A binder for this site on a bacterial nuclear transport factor 2 family protein had to cover a chemically mixed surface, where small nonpolar patches lie among charged side chains, amides and exposed backbone. Burying a nonpolar patch is generally favorable, but it can also strip water from nearby polar groups, which then need new partners. The structures and binding effects described here were predicted by a model, and none was measured in an experiment.

Target sequence: MKLDPNRTWKLVEKRLADERDPTLRRNLELVLAHMKAEARGDIEGVVATLTERPRYITYANPADPILNPVGSKDAVRRFYDATIVQTGAHRLEFACDRVIVDEGSVFTEGMMRMAYPGATLRAMGIEVDDPSAYYVAESRMGVVWPVDAAERKIPARRCTRIAIRSRGSPRARSRSRTSRRSRRNTVGCHGVIASLSRPTS

Starting minibinder, 75 residues: MNKEAKKKLKEYKKALKKVKESGGEDPPDAADFYEKSYFINMALMYADPDDPEIKKLIEESKKAFREGLEIVEKK

Here is the predicted structure of the unmutated complex.
């Protein structure tokens, strides 16, 4: 297993350590707390960083109401339930490689990697050779995090995403051993597109 | 409407029971648990979130998932 959730926030921590402007530090600290909670599967911790009426926008799937929750923390909880919690894809790594911060927002960009149970992918309509194994889905993501200075909370998440695909099949293509503490097949996989685009149509 | 979600939750709880009985050591049972989790999640995700019955089903589904996940992922 090659996923490292600590990559999710490493660059933001580095940027924060180098930042001296108190406004920029506040914005980075808030997004850092949000990202740590998310990577740890702590959905209530994620929601605690949001304003009371948050708005999430997923530009790749703008018509999907689950991926674009509006107006309540409960709607955001359903977003995380649908995408992370009840899919079994709670093991994730956002390999963040770009952080930009200004007075009103933080931007983070990187490779999102999520380990899906094969049975979940099959239920989504993706052909897998072993439903008892885990498969890694990848996508490139850029996220804008506005910051509400008065509340010291995040009012929105604006996400762009391009799924990474291999030429050929969304099937798993290889196996590797990544841990001696567990018995599972780990498959490096390109182009599990539906895993980050909800198959709602 | 709510009848289909209740049926899927019942099937999901049966899958959880099998996982509990095998202690998470039977890969087909774990796979079935994940598959049924996805189906109940989809059924509840697009239901009316203000319906009190749906809210209760969502909480039951999340509890069942947490219980099963602790078993299948303890290793």
């Amino acid at each position: 297993m090659k996923l490292d959730p600590n990559r999710t926030w490493k660059l933001v921590e580095k940027r924060l350590a180098d930042e001296r402007d108190p406004t920029l530090r506040r914005n980075l600290e808030l997004v850092l707390a949000h990202m740590k909670a998310e990577a740890r599967g702590d959905i209530e911790g994620v929601v605690a960083t949001l304003t009371e009426r948050p708005r999430y926008i997923t530009y790749a799937n703008p018509a999907d109401p689950i991926l674009n929750p509006v107006g309540s923390k409960d709607a955001v909880r359903r977003f995380y339930d649908a995408t992370i919690v009840q899919t079994g894809a709670h093991r994730l790594e956002f390999a963040c490689d770009r952080v930009i911060v200004d007075e009103g927002s933080v931007f983070t960009e990187g490779m999102m990697r999520m380990a899906y149970p094969g049975a979940t992918l099959r239920a989504m309509g993706i052909e897998v050779d072993d439903p008892s194994a885990y498969y890694v889905a990848e996508s490139r993501m850029g996220v804008v995090w506005p910051v509400d200075a008065a509340e010291r909370k995040i009012p929105a998440r604006r996400c762009t995403r391009i799924a990474i695909r291999s030429r050929g099949s969304p099937r798993a293509r290889s196996r590797s051993r990544t841990s001696r503490r567990s018995r599972r097949n780990t498959v490096g996989c390109h182009g599990v597109i539906a895993s980050l685009s909800r198959p709602t149509s | 409407m709510n009848k289909e979600a209740k049926k899927k939750l019942k099937e999901y709880k049966k899958a959880l029971k099998k996982v509990k009985e095998s202690g998470g050591e039977d890969p087909p049972d774990a796979a079935d648990f994940y598959e049924k989790s996805y189906f109940i999640n989809m059924a509840l995700m697009y239901a009316d979130p203000d319906d009190p019955e749906i809210k209760k089903l969502i909480e039951e589904s999340k509890k069942a998932f947490r219980e099963g996940l602790e078993i299948v992922e303890k290793k």

Target residues are marked as such below, and all others belong to the binder. The starting design used its second and third helices for most of its contacts. Along helix 2, Y34, Y38, M45 and Y46 lay against the target, and E35 formed a salt bridge with target R122. From helix 3, K62 paired with target D81, F65 covered target V85 and Q86, and L69 met target H90. Each mutant was made from, and compared with, the best design so far, called the working design.

Y34F, in helix 2, left predicted affinity about the same. The tyrosine had rested on target G88 and P117 and hydrogen-bonded to target Y134. Phenylalanine, which lacks the hydroxyl, kept only the proline contact, and the binder shifted on the surface. The hydrogen bond therefore seemed to contribute little net benefit. The starting sequence remained the working design.

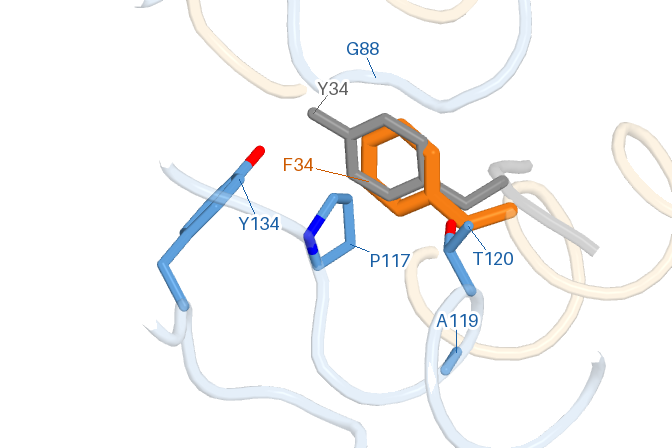
Y34F is shown near target G88, P117 and Y134, with the old side chain gray, the new one orange and target residues blue. Throughout, dashed lines are the polar contacts of just the one model drawn; the text follows the consensus of the predictions, so the two can differ.

With L57A+L69Y, both in helix 3, the modelled interface improved. Position 57 had no lasting contact with the target as either leucine or alanine. L69 had lain against target H90, whereas the tyrosine grazed both that residue and target G88. Elsewhere, F65 gained contact with target G88, and Y34 lost its hydrogen bond to target Y134. A broad ring may suit the surface left open by a glycine, but its contacts were light, and neither substitution was tested alone. Both were carried forward.

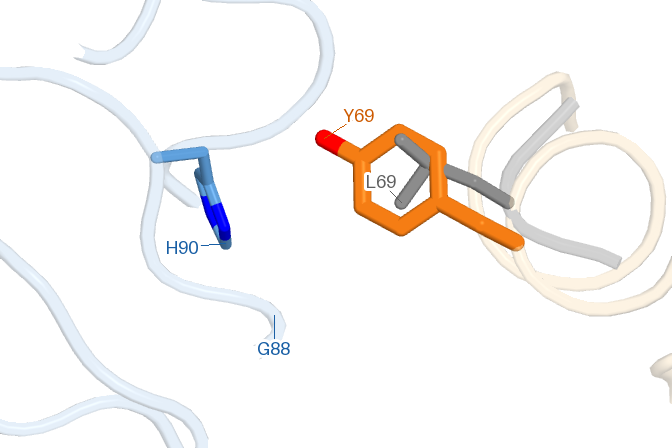
L69Y is shown beside target G88 and H90.

Y34G+F65M was predicted to diminish binding greatly. Y34 had covered target G88 and P117, and F65 had covered target V85, Q86 and G88. The mutant could not be placed reliably on the target, so its contacts were unknown. Removing aromatic rings from adjoining patches probably cost packing, and glycine may also have loosened helix 2, but these effects could not be separated. Neither substitution was kept.

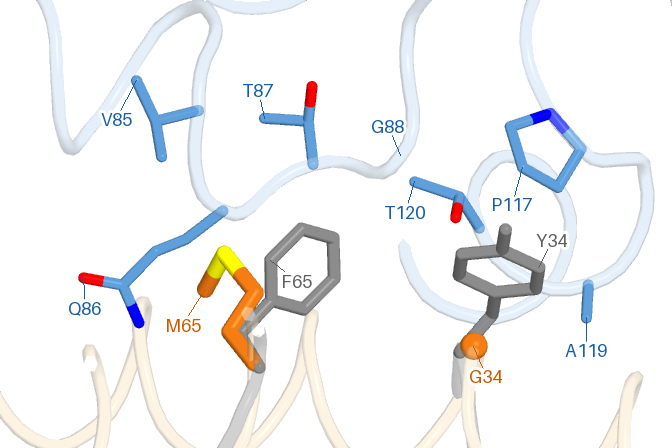
Y34G+F65M is overlaid on the earlier design's pose, near target V85, Q86, G88 and P117.

Predicted affinity rose with M45Y, in helix 2. Methionine had touched target I66 and A82, while its backbone hydrogen-bonded to target R78. Tyrosine gave up that bond but extended the packing to target R78, D81 and Q86, and hydrogen-bonded to the glutamine. Nearby, N41 exchanged a hydrogen bond to the backbone of target A82 for bonds to the backbone and side chain of target Q86. Wider coverage and better pairing of this amide plausibly explained the gain, and Y45 entered the working design.

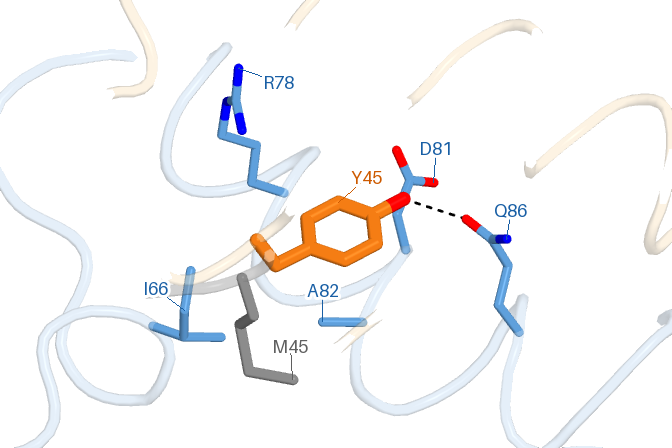
M45Y is shown among target I66, R78, D81, A82 and Q86.

Y12F+F39P+Y45M, which included a return to methionine at position 45, was predicted to boost binding. Position 12, in helix 1, stayed out of the interface. In helix 2, P39 only brushed target A123, where phenylalanine had packed, and M45 lay against target I66, R78 and D81. Y38 gained a hydrogen bond to the backbone of target N185, and M42 reached target A82. Target Q86 lost its hydrogen bonds with position 45 and S61, along with the one between its backbone and N41.

Proline usually disturbs a helix, and it might have adjusted how helix 2 met the surface. However, no substitution was isolated, so the result did not show that methionine was preferable to tyrosine. All three passed into the working design.

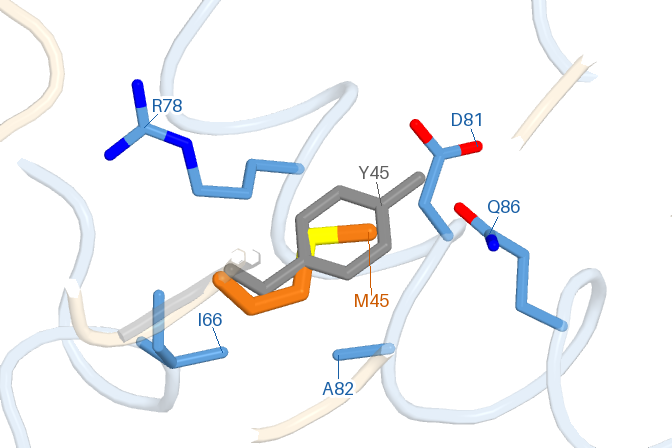
Y45M is shown among target I66, R78, D81, A82 and Q86.

With K8R+F65M, the modelled interface deteriorated severely. K8, in helix 1, had made no persistent target contact, whereas F65 had rested on target Q86 and G88. No dependable binding arrangement emerged for the mutant. Loss of the ring was a likelier cause than a conservative exchange outside the interface, although the pair could not establish this. The working design was unchanged.

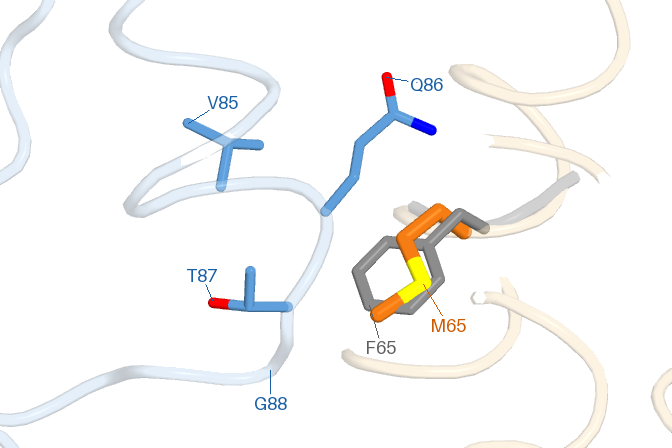
F65M is overlaid on the earlier design's pose, beside target V85, Q86, T87 and G88.

F65M+R66K+V72I, all in helix 3, made predicted affinity fall steeply. Of the original residues, only F65 had been in steady contact with the target, and the mutant's position on the surface was uncertain. Suspicion again fell on position 65, since methionine is hydrophobic but offers a flexible chain in place of a flat, rigid face. The mutant was set aside.

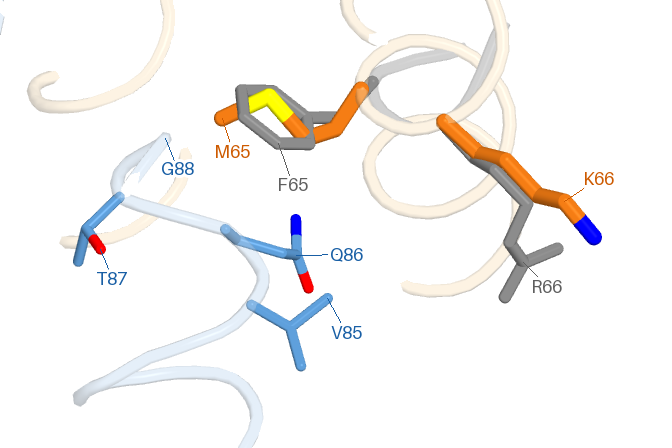
F65M and R66K are overlaid on the earlier design's pose, near target V85, Q86, T87 and G88.

For P39K+Y46K+Y69I, predicted affinity fell far below that of the working design, which was retained. Y46 had hydrogen-bonded to target D64 and lain along the target loop formed by D64, P65 and I66. Neither new lysine held a target contact, and I69 only skimmed target H90, leaving target G88. The binder shifted, gaining hydrogen bonds from Y34 and S37 but losing those from Y38 and N41, as well as the packing of M42. The removal of tyrosines from separate patches may have outweighed the new polar contacts.

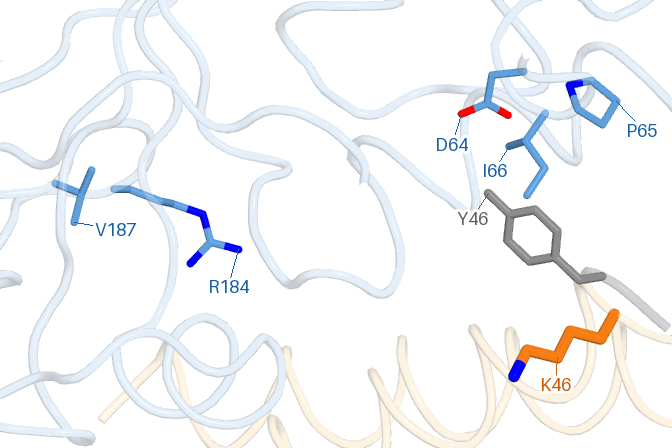
Y46K is shown near target D64, P65, I66, R184 and V187.

Y46E+K62F+Y69I was predicted to diminish binding sharply. It replaced the tyrosine beside target D64, the lysine paired with target D81 and the tyrosine over target G88 and H90. The model gave no trustworthy placement for the mutant. Glutamate could have been repelled by target D64, and phenylalanine cannot form a salt bridge, but the share of each substitution was unknown. None was adopted.

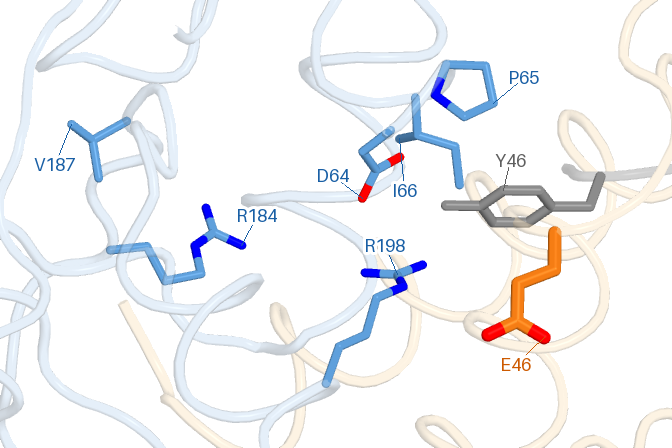
Y46E is shown near target D64, P65, I66, R184 and R198.

With Y46K alone, the modelled interface deteriorated. Lysine still touched target I66 but lost target D64 and P65, forming no salt bridge with the aspartate despite its opposite charge. Y38 lost its bond to target N185, and new contacts from S61 to target Q86 and from K62 to target D81 did not compensate. The loop apparently favored the shape and hydrogen bonding of tyrosine over a flexible positive side chain, and Y46 stayed.

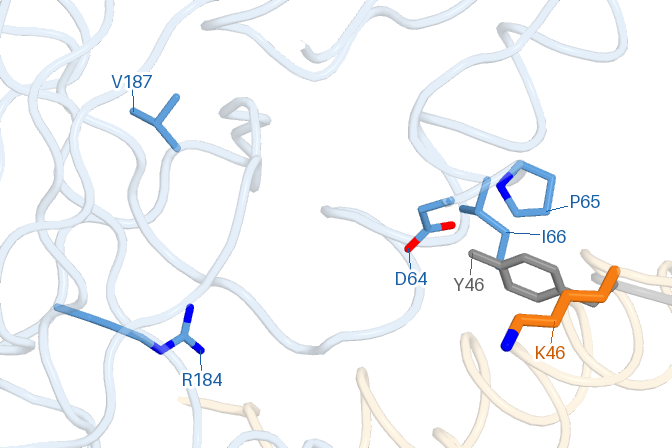
Y46K is shown against target D64, P65 and I66.

Predicted affinity fell with D26N+F65M. Position 26, in a loop, had no regular target contact before or after. M65 kept target Q86 but lost target G88, and the binder moved. N41 and M45 gained contacts, while Y46 slipped off target P65 and Y38 lost its bond to target N185. The result again suggested a preference for the ring at position 65, although the contacts did not explain why this mutant suffered less than the earlier ones containing F65M. The pair was not carried forward.

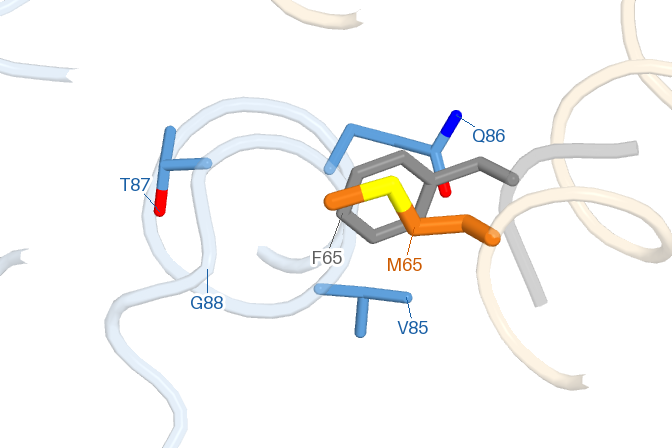
F65M is shown beside target V85, Q86, T87 and G88.

V72I, in helix 3, made no appreciable difference to predicted binding. Valine had not engaged the target, and the slightly larger isoleucine just reached target Y134. The bond from Y38 to target N185 disappeared here too, so its loss alone was unlikely to explain the declines in other mutants. The result also made V72I an unlikely main cause of the fall with F65M+R66K+V72I. The working design kept valine.

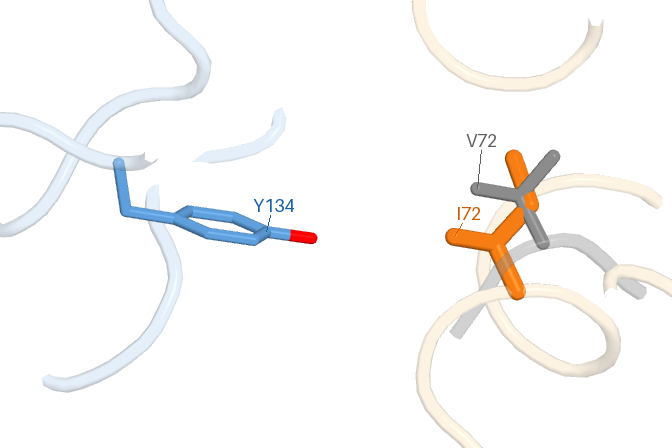
V72I is shown next to target Y134.

Y46F caused the modelled interface to deteriorate greatly. Without the hydroxyl, the ring lost the hydrogen bond to target D64 and the packing against target D64 and P65, keeping only target I66. The binder settled differently: M42 left target A82, M45 rearranged its contacts, S61 bonded to target Q86, and Y38 lost its bond to target N185. The hydroxyl probably held the ring against the loop, in contrast to position 34, where the same exchange had been tolerated. Why phenylalanine cost more than lysine was not evident from the contacts. Tyrosine was retained.

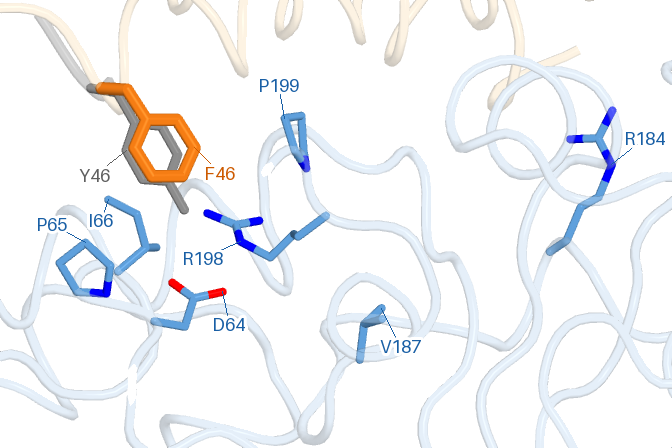
Y46F is shown near target D64, P65, I66, R184 and V187.

With P27M, at the start of helix 2, predicted affinity was essentially unchanged. Proline had made glancing contact with target S132, while methionine lay against target S132 and R181 and hydrogen-bonded to the serine through its backbone. A31, P39 and M42 also gained packing, but K62 lost its contacts with target D81 and Q86, and Y38 its bond to target N185. The gains and losses may have cancelled, and the substitution was not taken up.

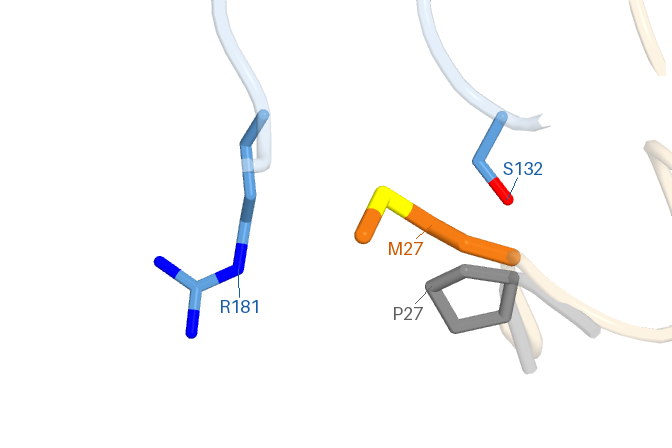
P27M is shown beside target S132 and R181.

F65Q was predicted to diminish binding severely. Glutamine stayed against target Q86 and added a hydrogen bond to the backbone of target V85, but it left target G88. Although P39 and M45 gained packing, K62 lost target D81 and Q86, and Y38 lost its bond to target N185. This single substitution showed that position 65 mattered in its own right. As with methionine, a narrower side chain seemed unable to replace the aromatic face, even with an added hydrogen bond. F65 remained.

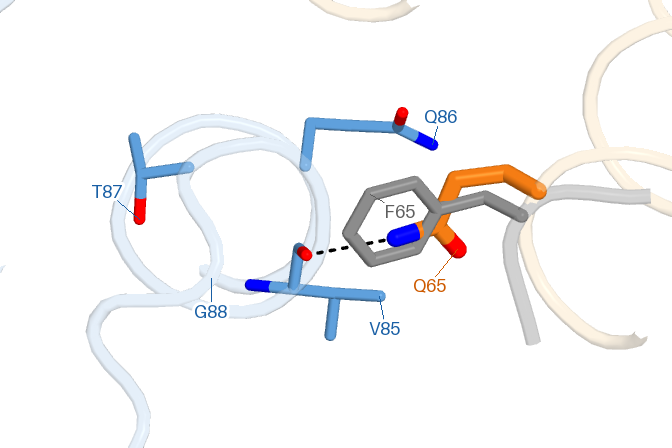
F65Q is shown beside target V85, Q86, T87 and G88.

M45E+E73D brought a large fall in predicted affinity. M45 had lain against target I66, R78 and D81, while E73, in helix 3, had touched and hydrogen-bonded to target Y134. The mutant had no well-defined position on the target. A carboxylate at position 45 might be poorly accommodated beside an isoleucine and an aspartate, and the shorter D73 might not reach its partner. Neither explanation was tested separately, and the mutant was discarded.

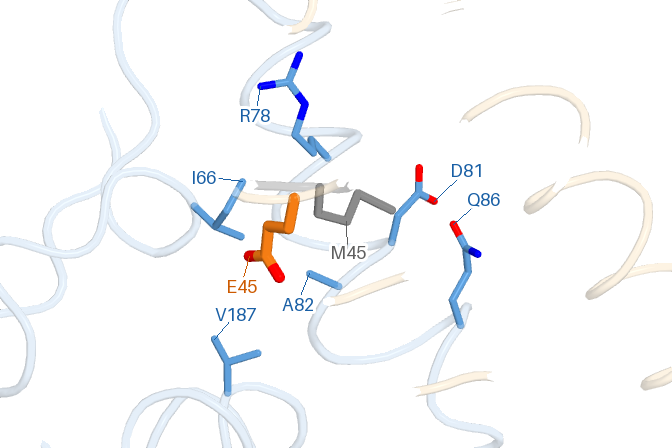
M45E is overlaid on the earlier design's pose, among target I66, R78, D81 and A82.

The best design overall was thus the working design produced by Y12F+F39P+Y45M. It differed from the start by Y12F+F39P+L57A+L69Y, since position 45 had returned to methionine. Its modelled interface was well defined and greatly improved over the starting one.

Final sequence: MNKEAKKKLKEFKKALKKVKESGGEDPPDAADFYEKSYPINMALMYADPDDPEIKKAIEESKKAFREGYEIVEKK

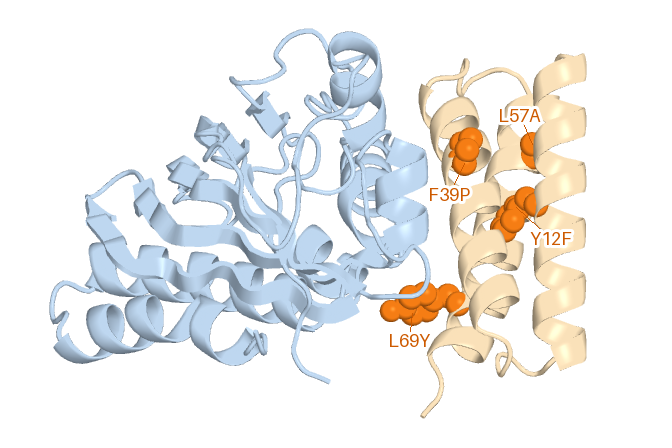
The whole final complex is shown with the target pale blue, the binder pale orange and the side chains that differ from the start as orange spheres.

For this target, the predictions favored aromatic side chains at separate patches along helices 2 and 3. The clearest preferences were for tyrosine at position 46, with its ring along target D64, P65 and I66 and its hydroxyl available to the aspartate, and for phenylalanine at position 65, over target Q86 and G88. Position 34 accepted either ring against target P117, and position 45 accommodated a large uncharged side chain, methionine or tyrosine, near target I66 and R78. Tyrosine at position 69, over target G88 and H90, was supported only by combined substitutions.

The rest of the modelled interface was less directly tested. Y38 packed around target A123 and M124, M42 met target A82, and P49 met target R78. Polar partners were supplied by E35 for target R122, N41 for target Q86, K62 for target D81 and E73 for target Y134. The predictions disfavored removing the hydroxyl or introducing a charge at position 46, and replacing the ring at position 65 with a flexible chain. More tentatively, because they appeared only in combinations, glycine at position 34, glutamate at position 45 and isoleucine at position 69 were also choices to avoid.